Student: A phenylalanine in a loop is the only aromatic residue at this site on killer suppression protein HigA, from Planctomycetia. Hydrophobic and polar loop residues lie nearby, along with a helix rich in charged side chains.

The target is: MLIGYASTKLEKVCTKRKETLKALSQESAEVLPRRLEDLEAFNNLGQIPIRQTPLHFHPLREDRSGEYVIKLKGGDGIVFRPTGDFETSEDGAPILASVTKIEVVLVGNYHSND

The starting minibinder, with 75 residues and two helices, is: GLTPRERRIQELKEQAENFRIMRDHFYRQHLRYEAILASGDGDDRDRDAAEDNYRNYQVATRRLAGALARLAAAQ

Predicted complex (target, then binder):
Amino acid sequence: MLIGYASTKLEKVCTKRKETLKALSQESAEVLPRRLEDLEAFNNLGQIPIRQTPLHFHPLREDRSGEYVIKLKGGDGIVFRPTGDFETSEDGAPILASVTKIEVVLVGNYHSND
Amino acid sequence: GLTPRERRIQELKEQAENFRIMRDHFYRQHLRYEAILASGDGDDRDRDAAEDNYRNYQVATRRLAGALARLAAAQ
């Protein structure tokens, strides 16, 4: 899939090792490039099994509804949303097999329990 | 449309195909990092990547086997 970034800061965190190490734990920082490689290797989001893999790919709820995550280390993840032209079902949910472009919106702790 | 049984079979086929894609991806990445290490140019990060991809390949392989077993039972 094609990967975009919601901000220049996020792009630097995801693509520049020095910035990654400033923003994340060392464990998450070492894993981040490999998880981005994993996302790039799939043609669409429909190819990624939900939860039952080491990626732990799953939709988010509540204030992050419409966003998706794959895991890094600890409580960290890569949070992203569908972008570009994609199809939606009757209830407005994205048809994941039609999602070929995504945008990273957060890297780090995504759990709302502070 | 599809009967409940036909829908379940289709879902299991899709799960199996997706786990197969993941298994092959992780194995290919494992081989890529192993080649870097074998060349003598690798470091601890490349070793960690090779191990991580091999572990993920093993998980995907087990999930594929499970999906294929459930598919066989549903047919």

Tutor: The structures and all effects on binding are a prediction model's presumably reasonable guesses, not measurements. Each variant is compared with its parent, the best design so far, and mutations are always in the binder.

Student: In Phe26Tyr/Val59Leu, the original Phe26 grazes the target's Asp38 and Leu55, and Val59 rests on its Pro54. Does the variant show enhanced affinity?

Tutor: No, predicted affinity is greatly diminished. Tyr26 hydrogen-bonds to Asp38 and Leu59 still meets Pro54, while the binder's Ile21 leaves the target's Gln47. The added bulk may fit poorly, but neither mutation can be singled out.

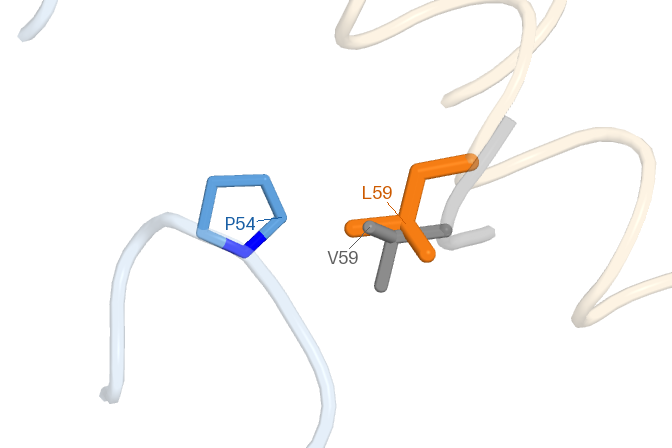
Val59Leu beside the target's Pro54, with the old side chain gray, the new one orange and target residues blue. Here and below, any dashes link polar atoms that lie close in one sampled model; some don't hold up in repeat predictions, and the text doesn't count them.

Student: Asn56 also lies against the target's Pro54. Does Asn56Ala weaken or strengthen the association?

Tutor: It weakens it sharply in the prediction. Ala56 still touches Pro54, and the binder's His25 shifts from the target's Ala41 to Phe42. The contacts explain little, though alanine may be too small or too nonpolar here.

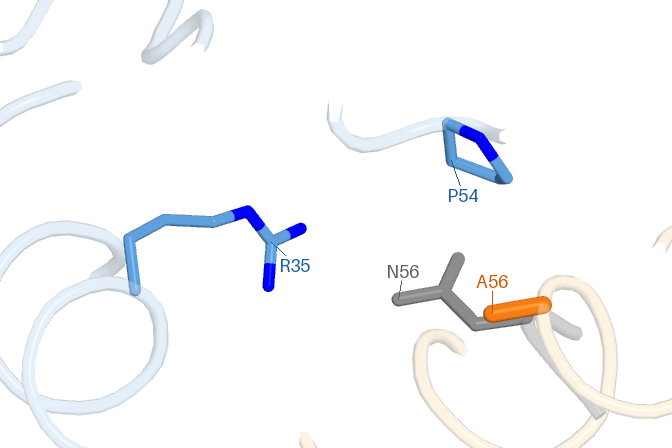
Asn56Ala with the target's Arg35 and Pro54.

Student: Asn18 hydrogen-bonds to the backbone of the target's Gly46 and touches Gln47 and Pro49, while Arg32 forms a salt bridge with its Glu37. Is Asn18Asp/Arg32Lys worth pursuing?

Tutor: No, it is predicted to bind far worse. Lys32 keeps the salt bridge, but Asp18 retains only Pro49. Aspartate lacks asparagine's hydrogen-bond donor, which could explain the lost backbone bond, although the lysine may contribute to the decline.

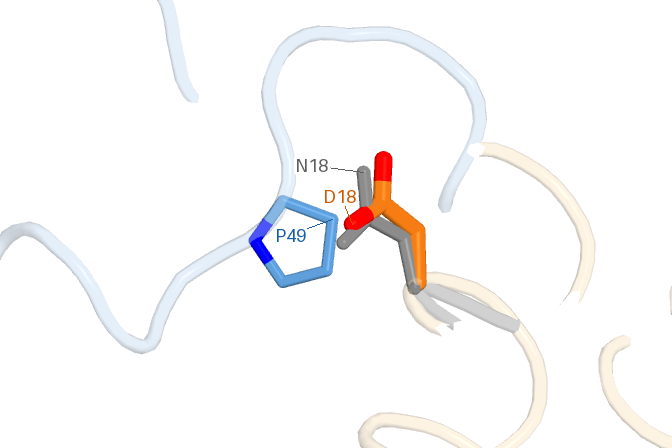
Asn18Asp near the target's Pro49, with the old binder laid onto the new pose.

Student: Asp52 pairs with the target's Arg34 and Arg35, and Asn56 touches its Pro54. How would you rate Asp52Glu/Asn56His for affinity?

Tutor: Positive, most likely, so this becomes the parent. Glu52 keeps the salt bridges and His56 stays against Pro54. The longer acid may reach the arginines more comfortably, or the ring may cover the proline better; their effects cannot be separated.

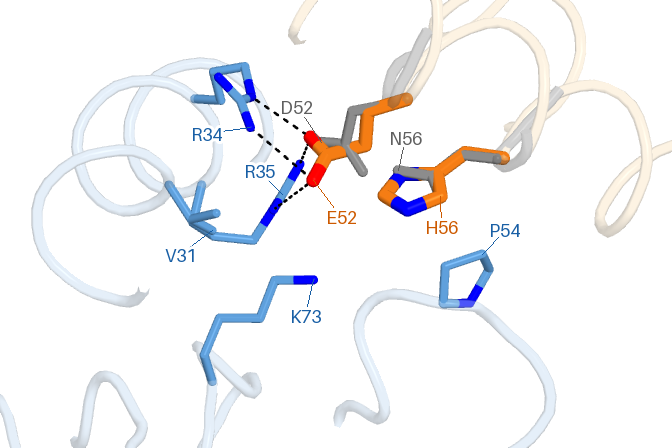
Asp52Glu/Asn56His with the target's Arg34, Arg35 and Pro54.

Student: Ile21 sits against the target's Phe42 and Gln47, and Glu52 now pairs with those arginines. Is affinity enhanced in Ile21Val/Glu52Lys?

Tutor: No, it is expected to fall steeply, and the model cannot place the binder reliably. Lysine would bring positive charge to Arg34 and Arg35, so repulsion is a plausible cause, though the valine comes with it.

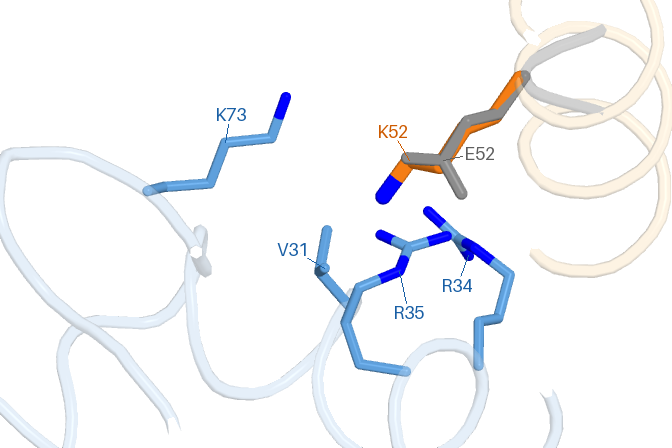
Glu52Lys near the target's Arg34 and Arg35, with the variant laid onto the parent's pose.

Student: Ile21Leu/Glu52Gly changes the same positions, facing the target's Phe42 and its arginines. Is the association weaker or stronger?

Tutor: Much weaker, by prediction, again with no trustworthy placement. Glycine cannot form salt bridges and tends to destabilize helices. Losing the acid may be enough even without repulsion, but the leucine could also matter.

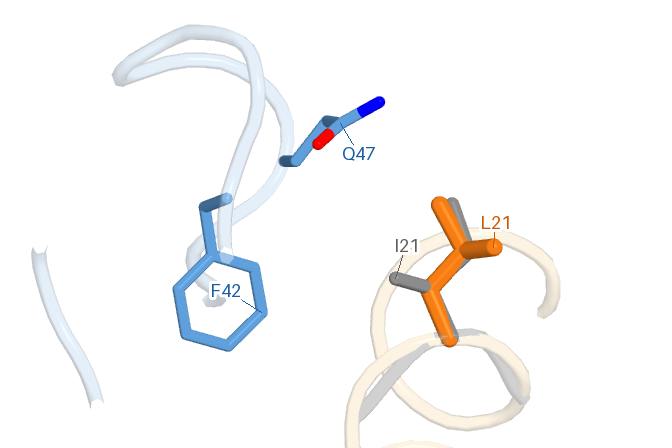
Ile21Leu near the target's Phe42 and Gln47, with the variant laid onto the parent's pose.

Student: Gly1, at the binder's tip, has no lasting contact with the target. Is Gly1Gln worth pursuing?

Tutor: Not for binding, which is predicted to be about unchanged. The glutamine finds no steady partner either, presumably because it is too far away.

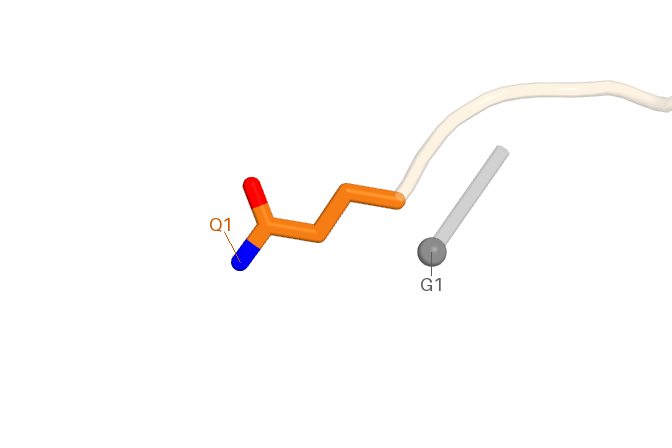
Gly1Gln, with no target residue close enough to draw.

Student: Asn18 bonds to the target's Gly46 backbone, and Gln29 only brushes its Glu37. What is your rating for Asn18Asp/Gln29Asp?

Tutor: Strongly negative, most likely. The binder adopts a different pose, with Asp18 meeting the target's Arg34, Arg35 and Pro54, and Asp29 making no steady contact. Losing the backbone bond and putting an acid near Glu37 may both disfavor the original arrangement.

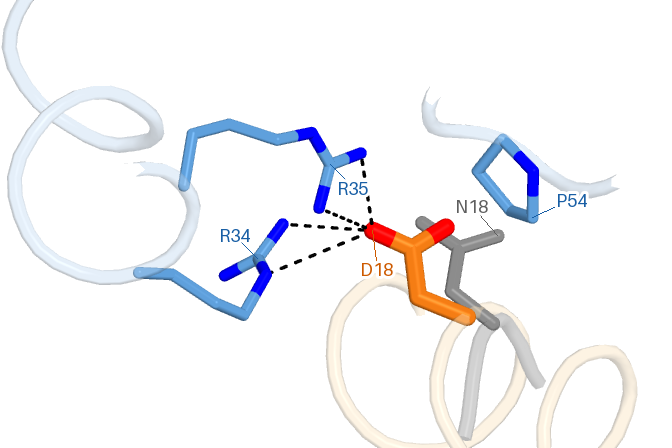
Asn18Asp with the target's Arg34, Arg35 and Pro54, the old binder laid onto the new pose.

Student: Ile21 touches the target's Phe42 and Gln47, while Arg70 has no regular partner there. Does Ile21Val/Arg70Lys enhance affinity?

Tutor: No, computed affinity is comparable, so the parent stays. Val21 keeps Phe42 but not Gln47, Lys70 remains unengaged, and the binder's Gln15 gains a hydrogen bond to the target's Gln52. Valine seems tolerated, which points to the lysine as the trouble in Ile21Val/Glu52Lys.

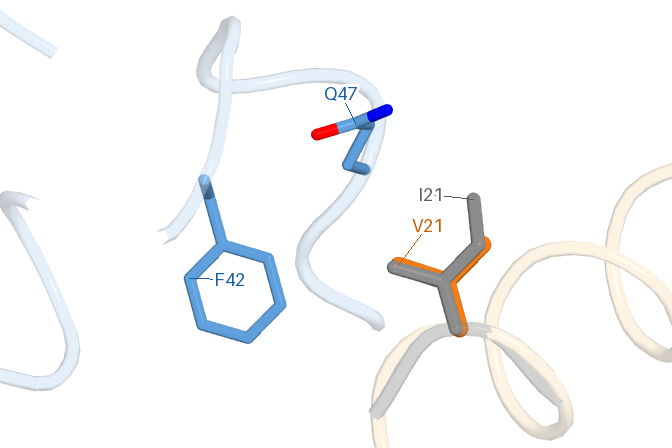
Ile21Val with the target's Phe42 and Gln47.

Student: Arg32 pairs with the target's Glu37, and Glu52 with its Arg34 and Arg35. Does Arg32Trp/Glu52Arg weaken or strengthen binding?

Tutor: It is predicted to weaken it severely, leaving no dependable pose. Tryptophan cannot replace a salt bridge, and Arg52 would face like charges. Either could hurt, but every variant lacking an acid at binder position 52 has lost its placement.

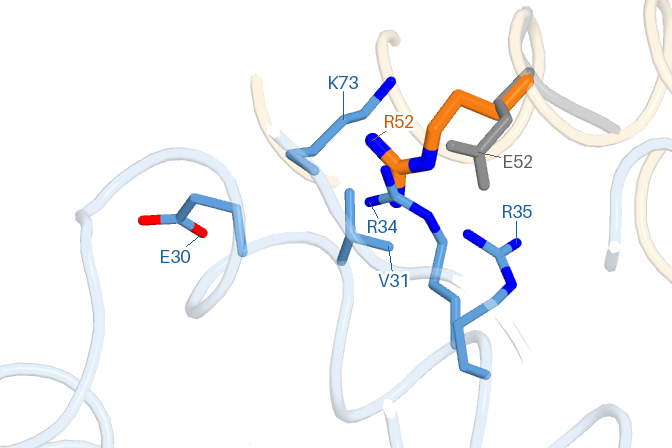
Glu52Arg near the target's Arg34 and Arg35, with the variant laid onto the parent's pose.

Student: Met22 nestles among the target's Phe42, Pro49, Thr53 and Leu55. Is Met22Phe worth taking further?

Tutor: No, modelled binding is worse. Phe22 keeps those neighbors, but the binder's Tyr33 trades its hydrogen bond to the target's Glu37 for contact with Arg34, and the binder's Phe26 settles against Asp38. A rigid ring may nudge the helix where flexible methionine adapts.

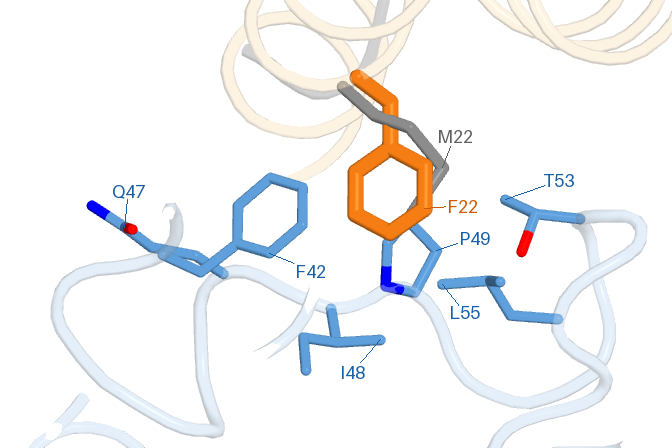
Met22Phe among the target's Phe42, Pro49, Thr53 and Leu55.

Student: His56 lies against the target's Pro54, and Ala60 makes no consistent contact. Is His56Asn/Ala60Leu positive, negative or null?

Tutor: Probably positive, and it is the new parent. Asn56 keeps Pro54, while Leu60 reaches the target's Thr53 and Pro54. The binder's Gln15 bonds to Gln52, its Met22 exchanges Leu55 for Ile48, and its Ile21 leaves Gln47. Leucine plausibly covers more nonpolar surface, though the return to asparagine may help too.

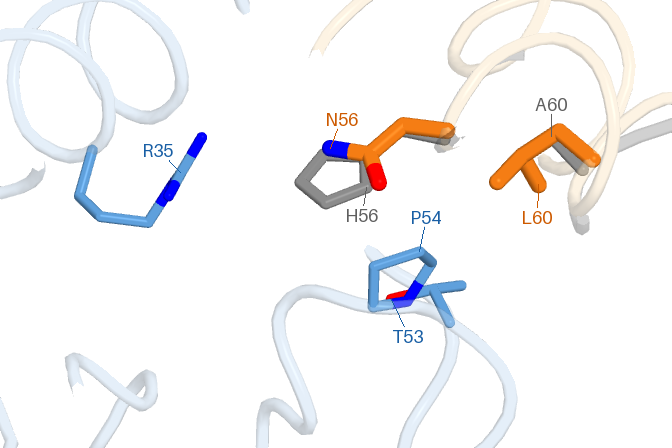
His56Asn/Ala60Leu with the target's Arg35, Thr53 and Pro54.

Student: Ile21 now touches the target's Phe42, and Met22 its Phe42, Ile48, Pro49 and Thr53. Does Ile21Leu/Met22Tyr show enhanced affinity?

Tutor: No, the prediction is greatly diminished affinity. Leu21 keeps Phe42, and Tyr22 swaps Thr53 for Leu55. The binder's Phe19 also loses Thr53, while its Phe26 gains Leu55. A ring may again suit this hollow poorly, though the leucine is not tested alone.

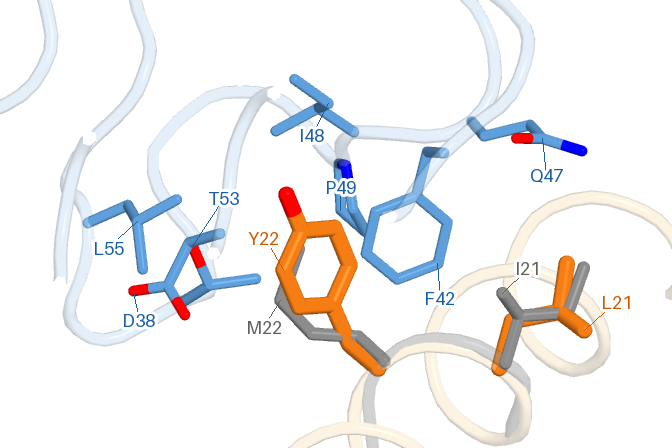
Ile21Leu/Met22Tyr with the target's Phe42, Ile48, Pro49, Thr53 and Leu55.

Student: Gln15 hydrogen-bonds to the target's Gln52. Arg45 touches its Glu30 and the like-charged Arg17. Does Gln15Glu/Arg45Leu weaken or strengthen the association?

Tutor: It does neither in the model, and is not kept. Glu15 only skims Gln52, while Leu45 keeps Glu30 and leaves Arg17. Relieved repulsion might offset the lost hydrogen bond, or both positions may matter little.

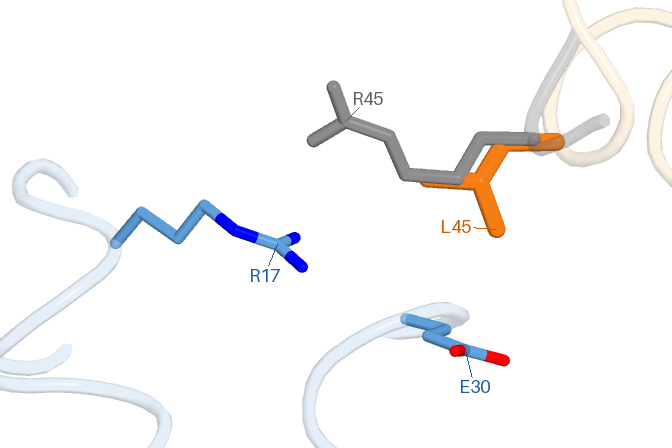
Arg45Leu with the target's Arg17 and Glu30.

Student: Met22 fills the hollow of the target's Phe42, Ile48, Pro49 and Thr53. Is Met22Ala worth pursuing?

Tutor: No, it is expected to bind much worse. Ala22 reaches only Phe42. The binder's Phe19 loses Thr53, and its Arg63 loses a hydrogen bond to the target's Gln52 backbone. New contacts from the binder's Ile21 to Gln47 and Phe26 to Leu55 apparently cannot make up for an underfilled hollow.

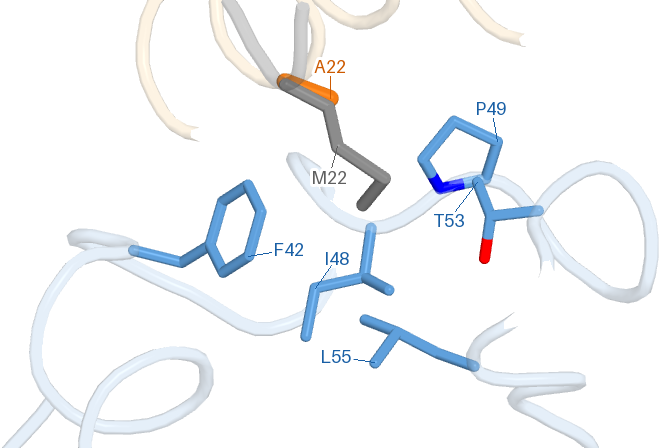
Met22Ala with the target's Phe42, Ile48, Pro49, Thr53 and Leu55.

Student: Gln15Met/Met22Leu replaces the residue bonded to the target's Gln52 and the one in that hollow. How do you rate it?

Tutor: Negative, most likely. Met15 hardly meets Gln52. Leu22 touches Phe42, Thr53 and Leu55 but misses Ile48 and Pro49, and the binder's His25 loses Phe42. Branched leucine may lack methionine's reach, although the lost hydrogen bond could share the blame.

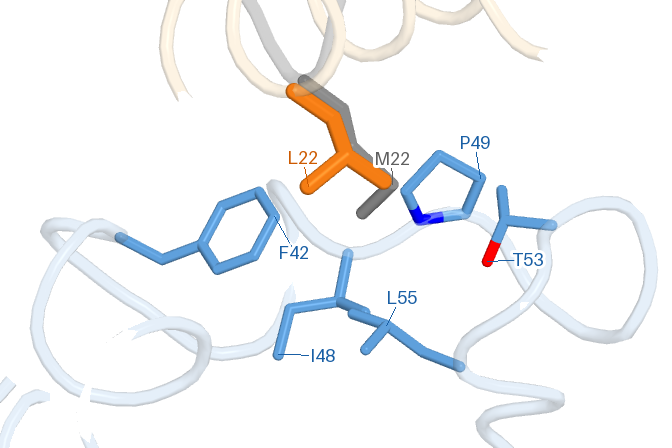
Met22Leu with the target's Phe42, Ile48, Pro49, Thr53 and Leu55.

Student: Phe19 covers the target's Pro49, Gln52 and Thr53, and Asn53 grazes its Arg34. Is affinity enhanced with Phe19Thr/Asn53Glu?

Tutor: No, computed affinity drops sharply. Thr19 scarcely reaches Pro49. Glu53 forms salt bridges with the target's Arg34 and Arg35 but sits near its negative Asp38, and the binder's Gln15 and Tyr33 lose their hydrogen bonds. Lost aromatic packing, repulsion or both may outweigh the new charge pairs.

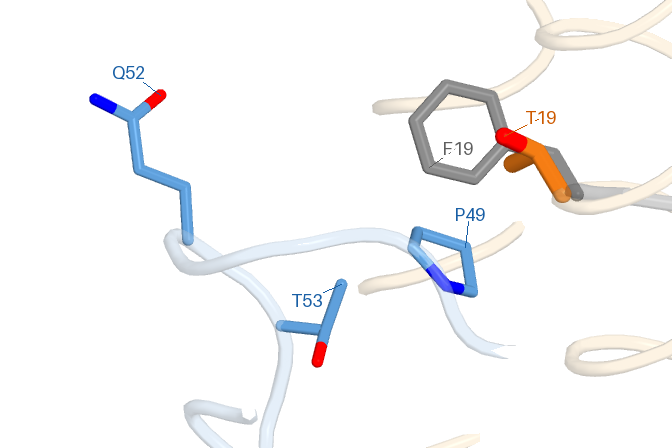
Phe19Thr with the target's Pro49, Gln52 and Thr53.

Student: Met22 occupies the hollow by the target's Phe42, and Arg45 lies against its Arg17 and Glu30. Does Met22Tyr/Arg45His weaken or strengthen the association?

Tutor: It weakens it greatly, the model suggests. Tyr22 keeps methionine's neighbors and adds Leu55, His45 retains only Glu30, and the binder's Arg63 loses its bond to the Gln52 backbone. Since an earlier variant tolerates losing Arg45, and both Tyr22 variants fare badly, the tyrosine is the likelier cause.

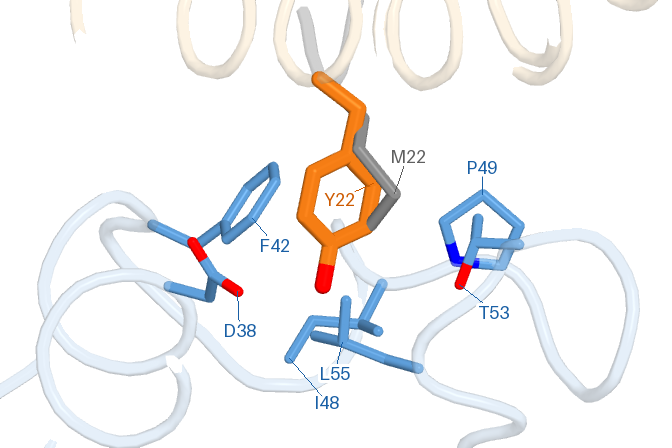
Met22Tyr with the target's Phe42, Ile48, Pro49, Thr53 and Leu55.

Student: Asn53 makes only glancing contact with the target's Arg34. Is Asn53Tyr worth pursuing?

Tutor: Yes, it is predicted to bind better, and it is kept. Tyr53 lies against the target's Arg34 and Asp38, hydrogen-bonding to the Arg34 backbone and to Asp38. The binder's Met22 and Phe26 gain Leu55, and its Gln29 bonds to Glu37. A neutral ring with a hydroxyl seems to suit this mixed-charge surface, and the mutation earns the credit alone.

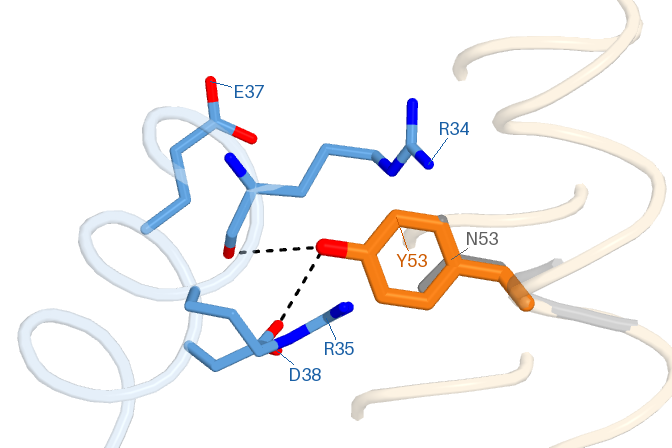
Asn53Tyr with the target's Arg34, Arg35, Glu37 and Asp38.

Student: Which design is best overall?

Tutor: That last variant, which carries Asp52Glu/Asn53Tyr/Ala60Leu relative to the start, with Asn56 restored. Its predicted binding is far better than the starting design's, and its interface is modelled with confidence.

Its sequence is: GLTPRERRIQELKEQAENFRIMRDHFYRQHLRYEAILASGDGDDRDRDAAEEYYRNYQVLTRRLAGALARLAAAQ

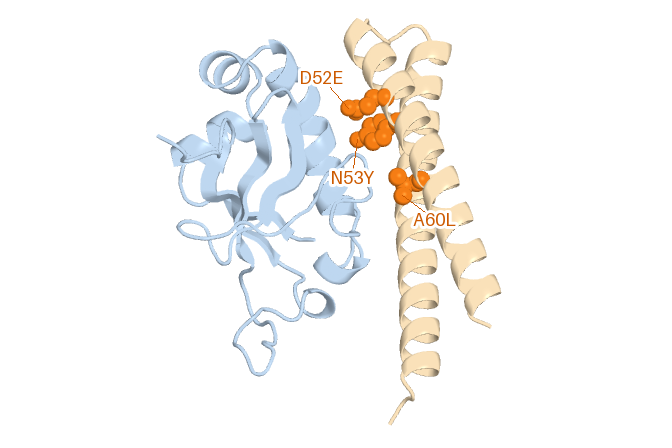
The whole final complex, with the target pale blue, the binder pale orange and side chains that differ from the start as orange spheres.

Student: What does this target want from a binder?

Tutor: Along the target's charged helix, the predictions favor an acid at binder position 52, facing Arg34 and Arg35, and tyrosine at 53, spanning Arg34 and Asp38. The binder's Arg32 and Tyr33 complement the target's Glu37.

At the target's loop, they favor flexible, hydrophobic Met22 in the hollow by Phe42. They also support keeping the binder's Phe19 over Pro49 and Asn18 by the Gly46 backbone, though those are only changed alongside other mutations. Over the target's Thr53 and Pro54, the best design has Leu60, with asparagine at binder position 56, where histidine also appears acceptable.

They disfavor a base or glycine at binder position 52, aspartate at 18, alanine at 56, and rings, alanine or probably leucine at 22. Binder positions 1, 15, 45 and 70 look more forgiving. A new hydrogen bond or salt bridge is no guarantee of better predicted binding, so judge each by what it displaces.